Scientist: The target is a DUF6894 domain-containing protein from Methylobacterium.

Target sequence: MPRYYFDVQNGDMVCDDRGTECPDLNGVKRHMKELIASLIWNTIQSHRDQLVCRILVRDQNGNVIYMSAVSYNGAWVDFSTRAA

Starting binder sequence: SARAEVARPMKKFIANFLQLLDDDVDKGEPIPSPKQVERMVKDMIAEIKRLHPDNPEVHRILDDAQPHAIKLLVHVAQAFARIQAAKQAAANN

Co-folded model of the target and the binder:
């Protein structure tokens, strides 16, 4: 099963060295939502009413294949750079 | 712990909320309004409280979180509504 790496930038960049096995792009998007949901919950508990973060998904070759950005006045950004 | 008993269902609720927004954008269906988001959050919090009637710490964590959850998830929904509106405008041109 392909392995993907989810780098999270919320202020500082945290690189994902372990990765997660996902069967396809839908699995990647599902894992992305779980990560974002966790970030949102942490933001709520910190009594903040906005979240600004970026998640970059890399494949095993290091290529960025997907990106998501979150802000309370922004838009979700999906980015797929090539057929894998 | 009380913190874990709240975090688990709230994170699942938020992940499902994000999926609902994605589906609404993809299908061109109405994004939940601020009032609808508020009701969804209040209903989920009430359900978690019902499952933990004898745990005052669970209730305290949820009461503390509720206004912040509503405000942030309204912002999230509004971001998706802007994406949907932009897609609709592009399709009409």
């Amino acid at each position: 099963m392909p392995r993907y790496y989810f780098d999270v930038q919320n202020g500082d960049m945290v690189c994902d060295d372990r990765g997660t096995e996902c069967p396809d792009l839908n699995g990647v998007k599902r894992h992305m939502k779980e990560l974002i949901a966790s970030l949102i919950w942490n933001t709520i508990q910190s009594h903040r009413d906005q979240l600004v973060c970026r998640i970059l998904v890399r494949d095993q070759n290091g290529n960025v294949i997907y990106m998501s950005a979150v802000s309370y006045n922004g838009a979700w950004v999906d980015f797929s750079t090539r057929a894998a | 712990s009380a913190r874990a008993e709240v975090a688990r269902p709230m994170k699942k609720f938020i992940a499902n909320f994000l999926q609902l927004l994605d589906d609404d954008v993809d299908k061109g269906e109405p994004i939940p309004s601020p009032k609808q988001v508020e009701r969804m959050v209040k209903d989920m919090i009430a359900e978690i409280k019902r499952l933990h009637p004898d745990n005052p710490e669970v209730h305290r964590i949820l009461d503390d979180a509720q206004p912040h959850a509503i405000k942030l998830l309204v912002h999230v929904a509004q971001a998706f509504a802007r994406i949907q509106a932009a897609k609709q405008a592009a399709a009409n041109n």

Colleague: All the structures and binding outcomes here are computer predictions, not measurements.

Scientist: The first variant has valine in place of Ile61 and leucine in place of Phe80, both in the binder's third helix. Ile61 grazes the target's Gln45, and Phe80 rests on its Trp76. Could this weaken the interaction?

Colleague: Unlikely; predicted binding stays similar, so the starting design is kept. Val61 still grazes Gln45, while Leu80 leaves Trp76 and just brushes the target's Phe79. Smaller hydrophobic side chains seem tolerable here.

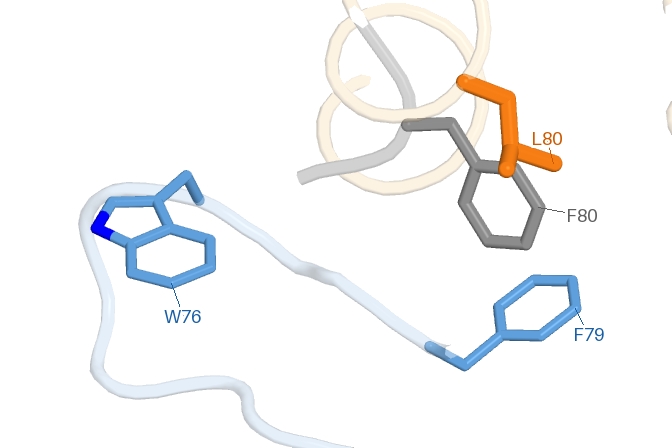
Leucine in place of Phe80 near the target's Trp76 and Phe79, with the old side chain gray, the new one orange and target residues blue. Throughout, dashed lines are the polar contacts of just the one model drawn; the description keeps to bonds found in a majority of the models.

Scientist: Take tyrosine in place of Asp64 and serine in place of Ala65, in the same helix. Asp64 hydrogen-bonds to the target's loop residue His47, and Ala65 touches its Trp41. Would I regret ordering that?

Colleague: No, predicted binding improves, and this becomes the best design so far. Tyr64 lies against His47 with a backbone hydrogen bond, and Ser65 keeps the Trp41 contact. Farther along, the binder's His75 and Arg82 reach the target's Val77 and Trp76. The added aromatic surface may help, though the two mutations share the credit.

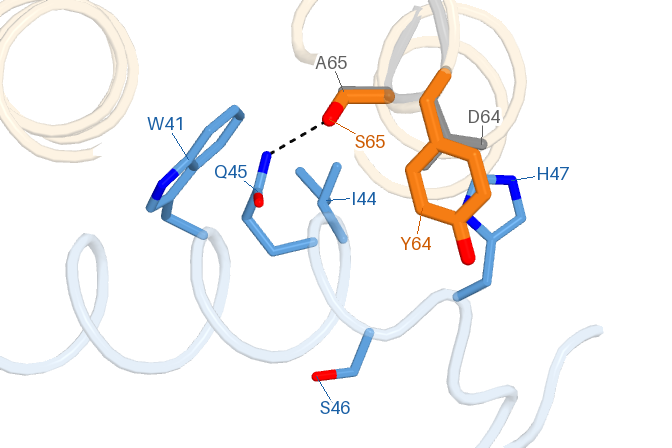
Tyrosine in place of Asp64 and serine in place of Ala65 near the target's Trp41 and His47, with the old binder laid onto the new pose.

Scientist: Building on that, try glutamine in place of Leu72 and leucine in place of Phe80. Leu72 nestles among the target's Ile40, Thr43, Ile44 and Tyr72, and Phe80 now meets its Phe79. Where does this land relative to the best design so far?

Colleague: Below it in predicted binding. Gln72 hydrogen-bonds to the target's Tyr72 and Arg48 backbone but lets go of Ile40 and Thr43, while Leu80 touches Trp76. Since Leu80 appears tolerable earlier, the likelier problem is a polar amide in a largely hydrophobic pocket.

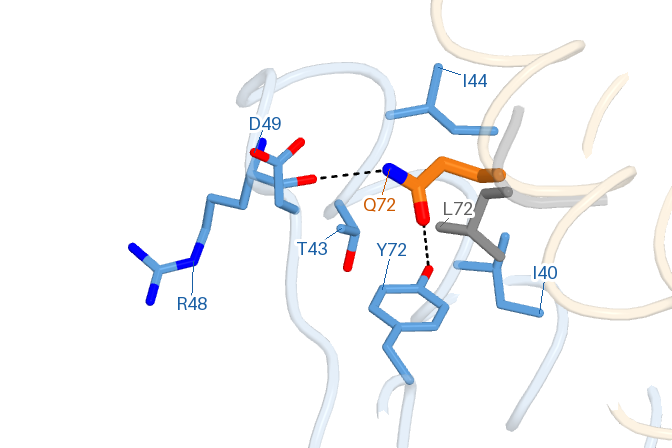
Glutamine in place of Leu72 among the target's Ile40, Thr43, Ile44, Arg48 and Tyr72.

Scientist: Say we engineer in glutamine in place of Phe80 and tyrosine in place of Arg82. Phe80 contacts the target's Phe79, while Arg82 lies along its Trp76 and hydrogen-bonds to its Val77 backbone. Gain, loss or no real change?

Colleague: A predicted loss. Neither new residue holds a lasting contact with the target. Glutamine is a poor partner for a phenyl ring, and tyrosine lacks arginine's charge and flexible reach, so either could loosen this end of the helix.

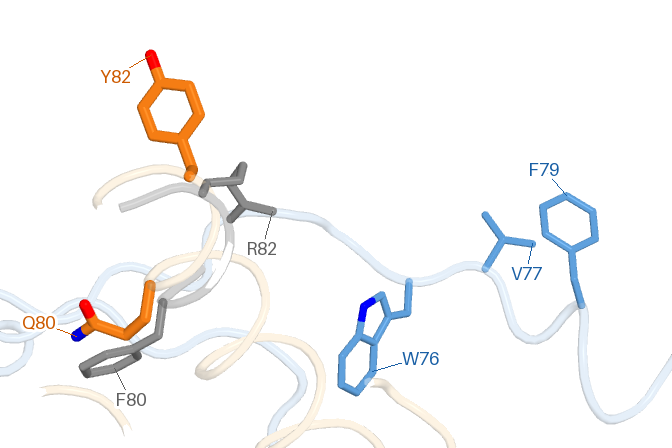
Glutamine in place of Phe80 and tyrosine in place of Arg82 near the target's Trp76, Val77 and Phe79.

Scientist: Consider threonine in place of Val6, in the binder's first helix, and tryptophan in place of Lys71, in its third. Val6 touches the target's Trp41; Lys71 sits against its Gly74 and hydrogen-bonds to the backbone there. I claim this binds about as well as the best design so far. True or false?

Colleague: False; it is predicted to bind worse. Thr6 only skims Trp41. Trp71 spreads over the target's Tyr72, Gly74 and Ala75 without that hydrogen bond, and the binder's Leu72 loses Ile40. The ring may gain surface while unsettling its neighbour.

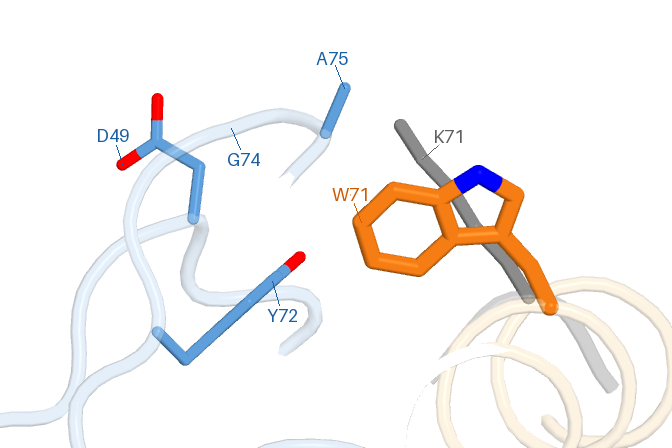
Tryptophan in place of Lys71 beside the target's Tyr72, Gly74 and Ala75.

Scientist: With glycine in place of Tyr64 and glutamine in place of Ser65, which contact the target's His47 and Trp41 respectively, would you call the binder stronger or weaker?

Colleague: Weaker, by prediction. Gln65 reaches Trp41, Ile44 and Gln45 and bonds to the Gln45 backbone, but Gly64 hardly meets His47. Losing the ring, and putting flexible glycine in a helix, may outweigh the new contacts.

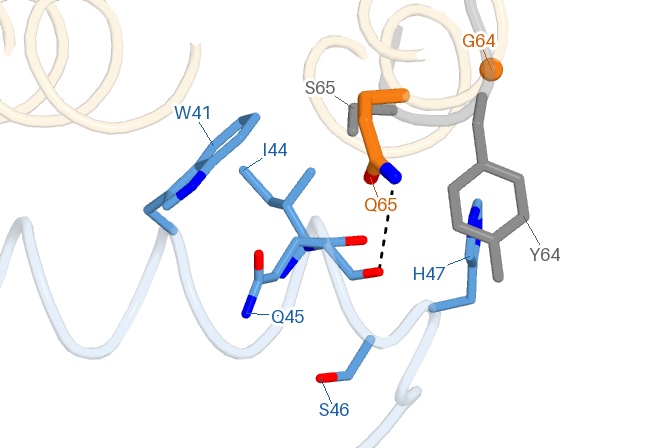
Glycine in place of Tyr64 and glutamine in place of Ser65 near the target's Trp41, Ile44, Gln45 and His47.

Scientist: Val6 and Ser65 both touch the target's Trp41. Could tryptophan in place of Val6 and tyrosine in place of Ser65 weaken the interaction?

Colleague: Yes, the predicted drop is large. Trp6 stays on Trp41, but Tyr65 moves to the target's Ile44, Gln45 and His47. The binder's Tyr64 and Arg82 both lose their backbone hydrogen bonds. Bulky rings here may keep the third helix from seating properly.

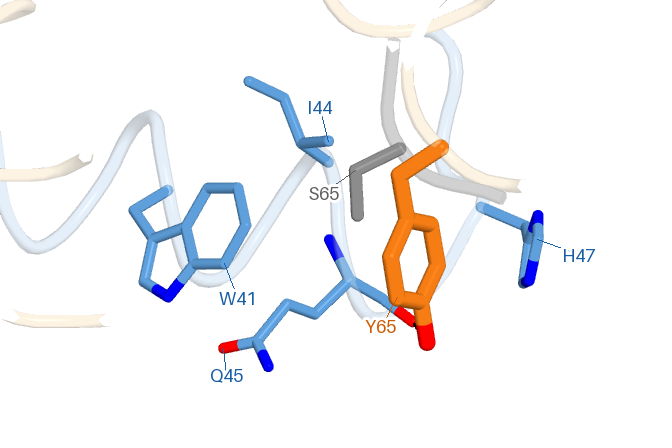
Tyrosine in place of Ser65 near the target's Trp41, Ile44, Gln45 and His47.

Scientist: Would I regret ordering aspartate in place of Ala15 and arginine in place of Val76? Ala15, in the first helix, touches the target's Glu34; Val76, in the third, brushes its Val77.

Colleague: Probably; predicted binding is far worse, and no reliable bound arrangement emerges. That leaves no new contacts to inspect, but Asp15 could repel Glu34, and Arg76 would push a long, charged side chain toward a hydrophobic surface.

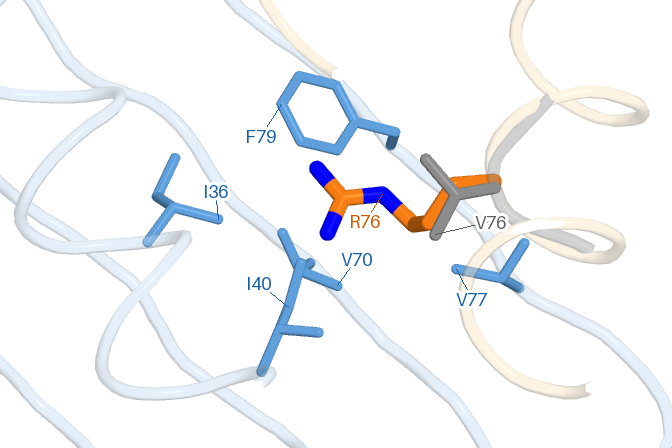
Arginine in place of Val76 near the target's Ile36, Ile40, Val77 and Phe79, with the variant laid onto the earlier design's pose.

Scientist: Where does threonine in place of Ser65, with glycine in place of Val76, land? Ser65 meets the target's Trp41, and Val76 lightly touches its Val77.

Colleague: Below the best design so far, as modelled. Thr65 keeps Trp41 and adds a hydrogen bond to the target's Gln45, while Gly76 merely grazes its Tyr72. The binder's Leu72, His75 and Arg82 each give up packing. Both new residues favor helices less than the old ones, which could contribute.

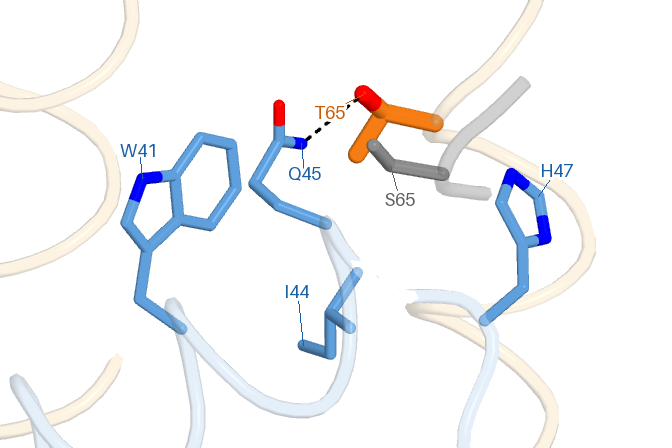
Threonine in place of Ser65 beside the target's Trp41 and Gln45.

Scientist: Say we put alanine in place of Ser65 and methionine in place of Ala69, which touch the target's Trp41 and Ile44 respectively. Gain, loss or no real change?

Colleague: No real change is predicted, so neither is carried forward. Ala65 keeps Trp41, and Met69 spans Trp41 and Ile44. The binder's Tyr64 moves its hydrogen bond to Ile44, while its His68 leaves His47. Gains and losses may cancel, and the serine hydroxyl looks dispensable.

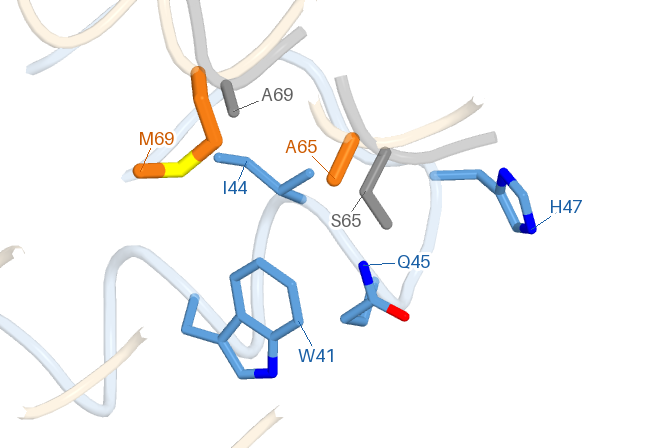
Alanine in place of Ser65 and methionine in place of Ala69 near the target's Trp41, Ile44 and His47.

Scientist: Now methionine in place of Ser65, against the target's Trp41, and leucine in place of Ala79, against its strand residue Val77. My claim is that binding stays about equal. True or false?

Colleague: False; the variant is predicted to bind far worse. Met65 adds Ile44 and Leu79 keeps Val77, but the binder's Ala15, Leu18 and Leu72 lose the target's Glu34, Lys33 and Ile40, respectively. Extra bulk at close contacts may wedge the partners apart.

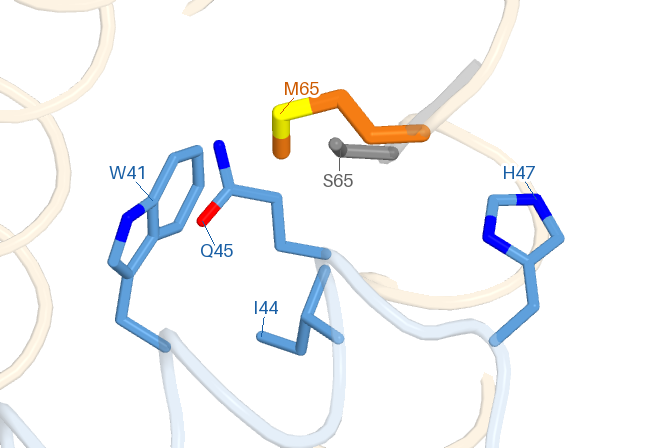
Methionine in place of Ser65 beside the target's Trp41 and Ile44.

Scientist: Lys11, in the first helix, lies against the target's Ser38 and Trp41, and Leu72 occupies the pocket of its Ile40, Thr43, Ile44 and Tyr72. With asparagine in place of Lys11 and methionine in place of Leu72, is the binder stronger or weaker?

Colleague: Stronger, by prediction, making this the best design so far. Asn11 touches only Ser38, and Met72 keeps the same partners as leucine, so the contacts don't explain the gain. Flexible, unbranched methionine may fit more comfortably, but neither mutation is tested alone.

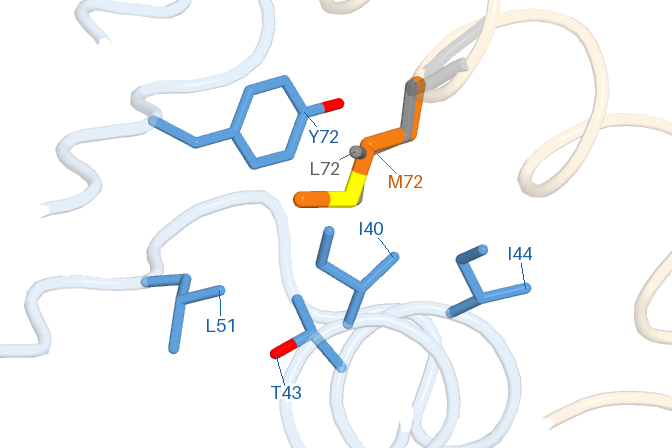
Methionine in place of Leu72 among the target's Ile40, Thr43, Ile44, Leu51 and Tyr72.

Scientist: From that design, could arginine in place of Met10 and valine in place of Leu73 weaken the interaction? Met10 rests on the target's Trp41, and Leu73 only skims its Ile40.

Colleague: Yes, predicted binding falls sharply, and the binder has no dependable placement. Arginine puts a charge where methionine gives Trp41 nonpolar cover. The smaller valine might also disturb the binder's own helix packing.

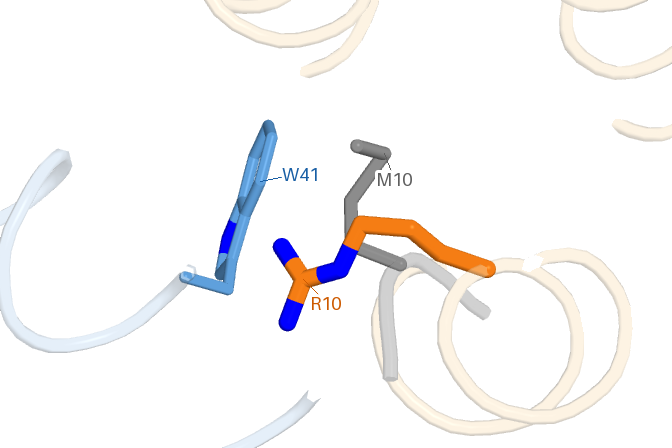
Arginine in place of Met10 beside the target's Trp41.

Scientist: Would I regret ordering tryptophan in place of Asp22 and tryptophan in place of Arg82? Asp22, in the first helix, forms a salt bridge with the target's Lys33. Arg82 contacts its Trp76 and bonds to its Val77 backbone.

Colleague: Probably; binding is expected to be much worse. Trp22 touches the target's Lys33 and Thr81, and Trp82 stays on Trp76, but the salt bridge and hydrogen bond are gone. Aromatic bulk seems a poor substitute for those polar links.

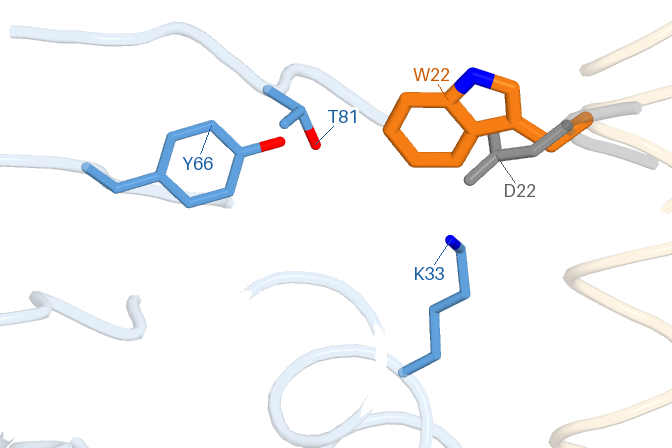
Tryptophan in place of Asp22 near the target's Lys33, Tyr66 and Thr81.

Scientist: Where does lysine in place of Ala69, with leucine in place of Met72, land? Ala69 touches the target's Ile44, and Met72 fills the neighbouring pocket.

Colleague: Far below the best design so far in the predictions. Lys69 lies against Trp41 and Ile44, Leu72 misses Thr43, and the binder's Ser65 loses Trp41. Earlier designs accommodate both Leu72 and Met69, so I mainly suspect lysine's charge among hydrophobic residues.

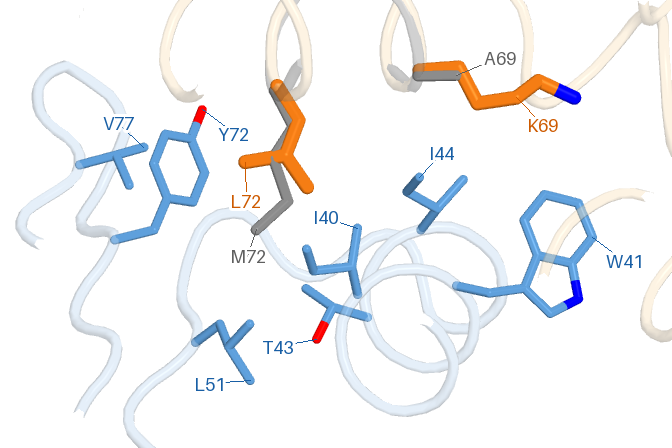
Lysine in place of Ala69 and leucine in place of Met72 near the target's Ile40, Trp41, Thr43, Ile44 and Tyr72.

Scientist: Say we use aspartate in place of Tyr64, which leans on the target's His47, and isoleucine in place of Met72 in that pocket. Gain, loss or no real change?

Colleague: A computed loss. Asp64 hydrogen-bonds to His47 without the ring's packing. Ile72 retains the target's Ile44 and Tyr72 but misses Ile40 and Thr43. Isoleucine branches close to the backbone, so shape may matter here as well as hydrophobicity.

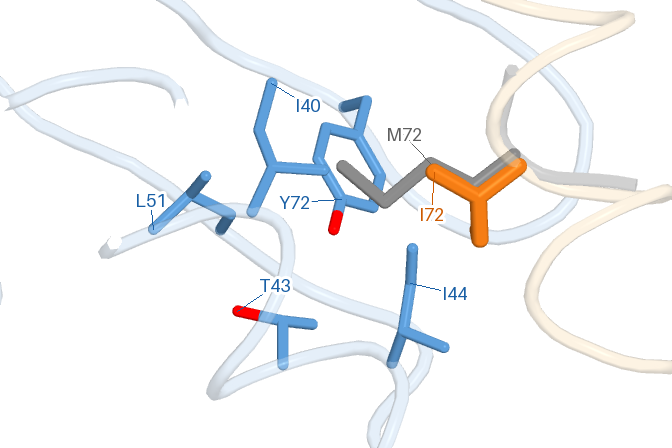
Isoleucine in place of Met72 among the target's Ile40, Thr43, Ile44 and Tyr72.

Scientist: In the first helix, Ala15 touches the target's Glu34, and Leu18 its Lys33, Ile36 and Phe79. I claim serine in place of Ala15 and histidine in place of Leu18 leave binding about equal. True or false?

Colleague: False; predicted binding is far worse. Ser15 only brushes the target's Lys33 and Ala37. His18 keeps Ile36 and hydrogen-bonds to the target's Tyr72 but loses Lys33 and Phe79, and the binder's Tyr64 and Lys71 lose their backbone hydrogen bonds. A polar ring probably suits this greasy patch poorly.

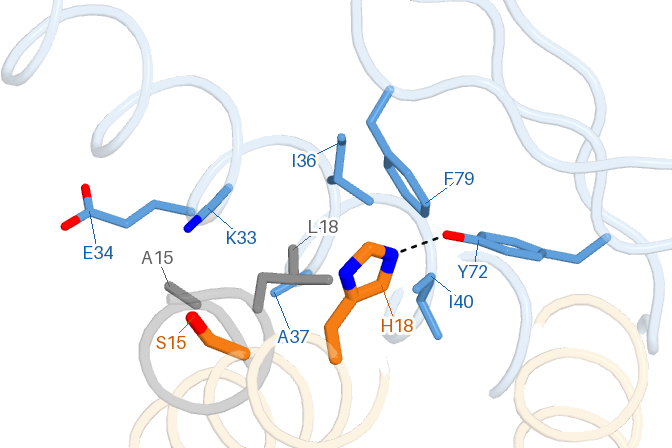
Serine in place of Ala15 and histidine in place of Leu18 near the target's Lys33, Glu34, Ile36, Tyr72 and Phe79.

Scientist: How about phenylalanine in place of Leu18, on that same patch, and serine in place of Asp22, the salt-bridge partner of the target's Lys33? Stronger or weaker?

Colleague: Weaker, as modelled. Phe18 makes reasonable hydrophobic contacts with Ile36, Ile40 and Phe79, but neither it nor Ser22 holds Lys33. The missing salt bridge is a plausible cause, though the larger ring could contribute.

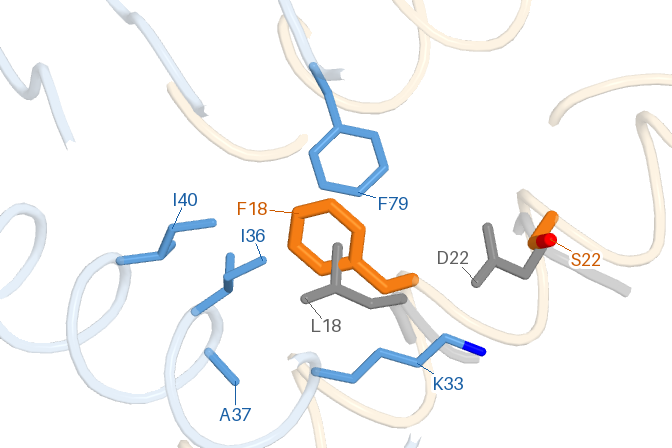
Phenylalanine in place of Leu18 and serine in place of Asp22 near the target's Lys33, Ile36, Ile40 and Phe79.

Scientist: Could arginine in place of Ala7 and threonine in place of Leu18 weaken the interaction? Ala7 grazes the target's Trp41, while Leu18 meets its Lys33, Ile36 and Phe79.

Colleague: Yes, by a wide predicted margin. Arg7 lies on Trp41 and hydrogen-bonds to the target's Ser38 and Asn42, but Thr18 only skims Ile40. The binder shifts, and its Ala15 and Asp22 lose packing against Glu34 and Lys33. Threonine may be too short and polar to anchor this helix.

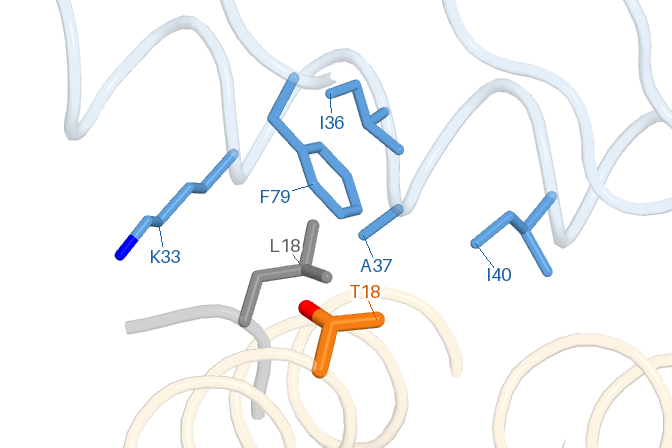
Threonine in place of Leu18 near the target's Lys33, Ile36, Ile40 and Phe79.

Scientist: Which design comes out best overall?

Colleague: The one carrying Asn11, Tyr64, Ser65 and Met72. It is predicted to bind far better than the start, with a confidently modelled interface.

Final binder sequence: SARAEVARPMNKFIANFLQLLDDDVDKGEPIPSPKQVERMVKDMIAEIKRLHPDNPEVHRILDYSQPHAIKMLVHVAQAFARIQAAKQAAANN

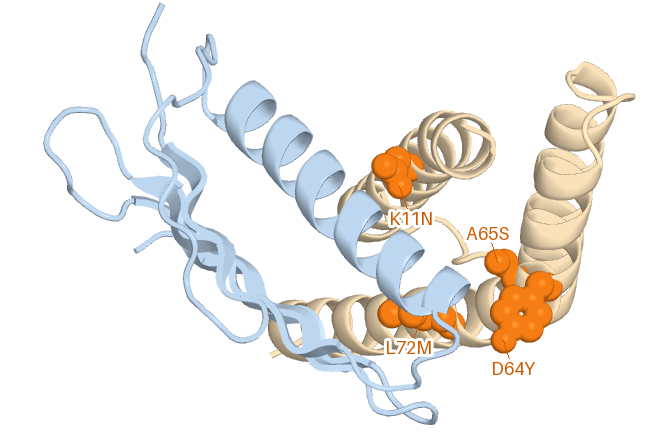
The whole final complex, with the target pale blue, the binder pale orange and side chains that differ from the start as orange spheres.

Scientist: So what does this target want from a binder?

Colleague: The mutations come in pairs, so the roles of single positions are inferences. The predictions favor nonpolar cover for the target's helix, with the binder's Val6, Met10 and Ile14 around Trp41, Leu18 on Ile36 and Phe79, and Met72 in the pocket by Ile40 and Ile44. The binder's Val76, Ala79 and Phe80 extend that cover over the target's Val77 and Phe79.

At the edges, they favor an aromatic residue at binder position 64 against His47, an acid at 22 for Lys33, and Lys71 and Arg82 bonding to the target's backbone. Binder positions 15, 65 and 79 look best kept small.

They disfavor charge at binder positions 10, 15, 69 and 76, polar residues at 18 and 72, glycine in the third helix, and bulky rings that replace salt bridges or hydrogen bonds.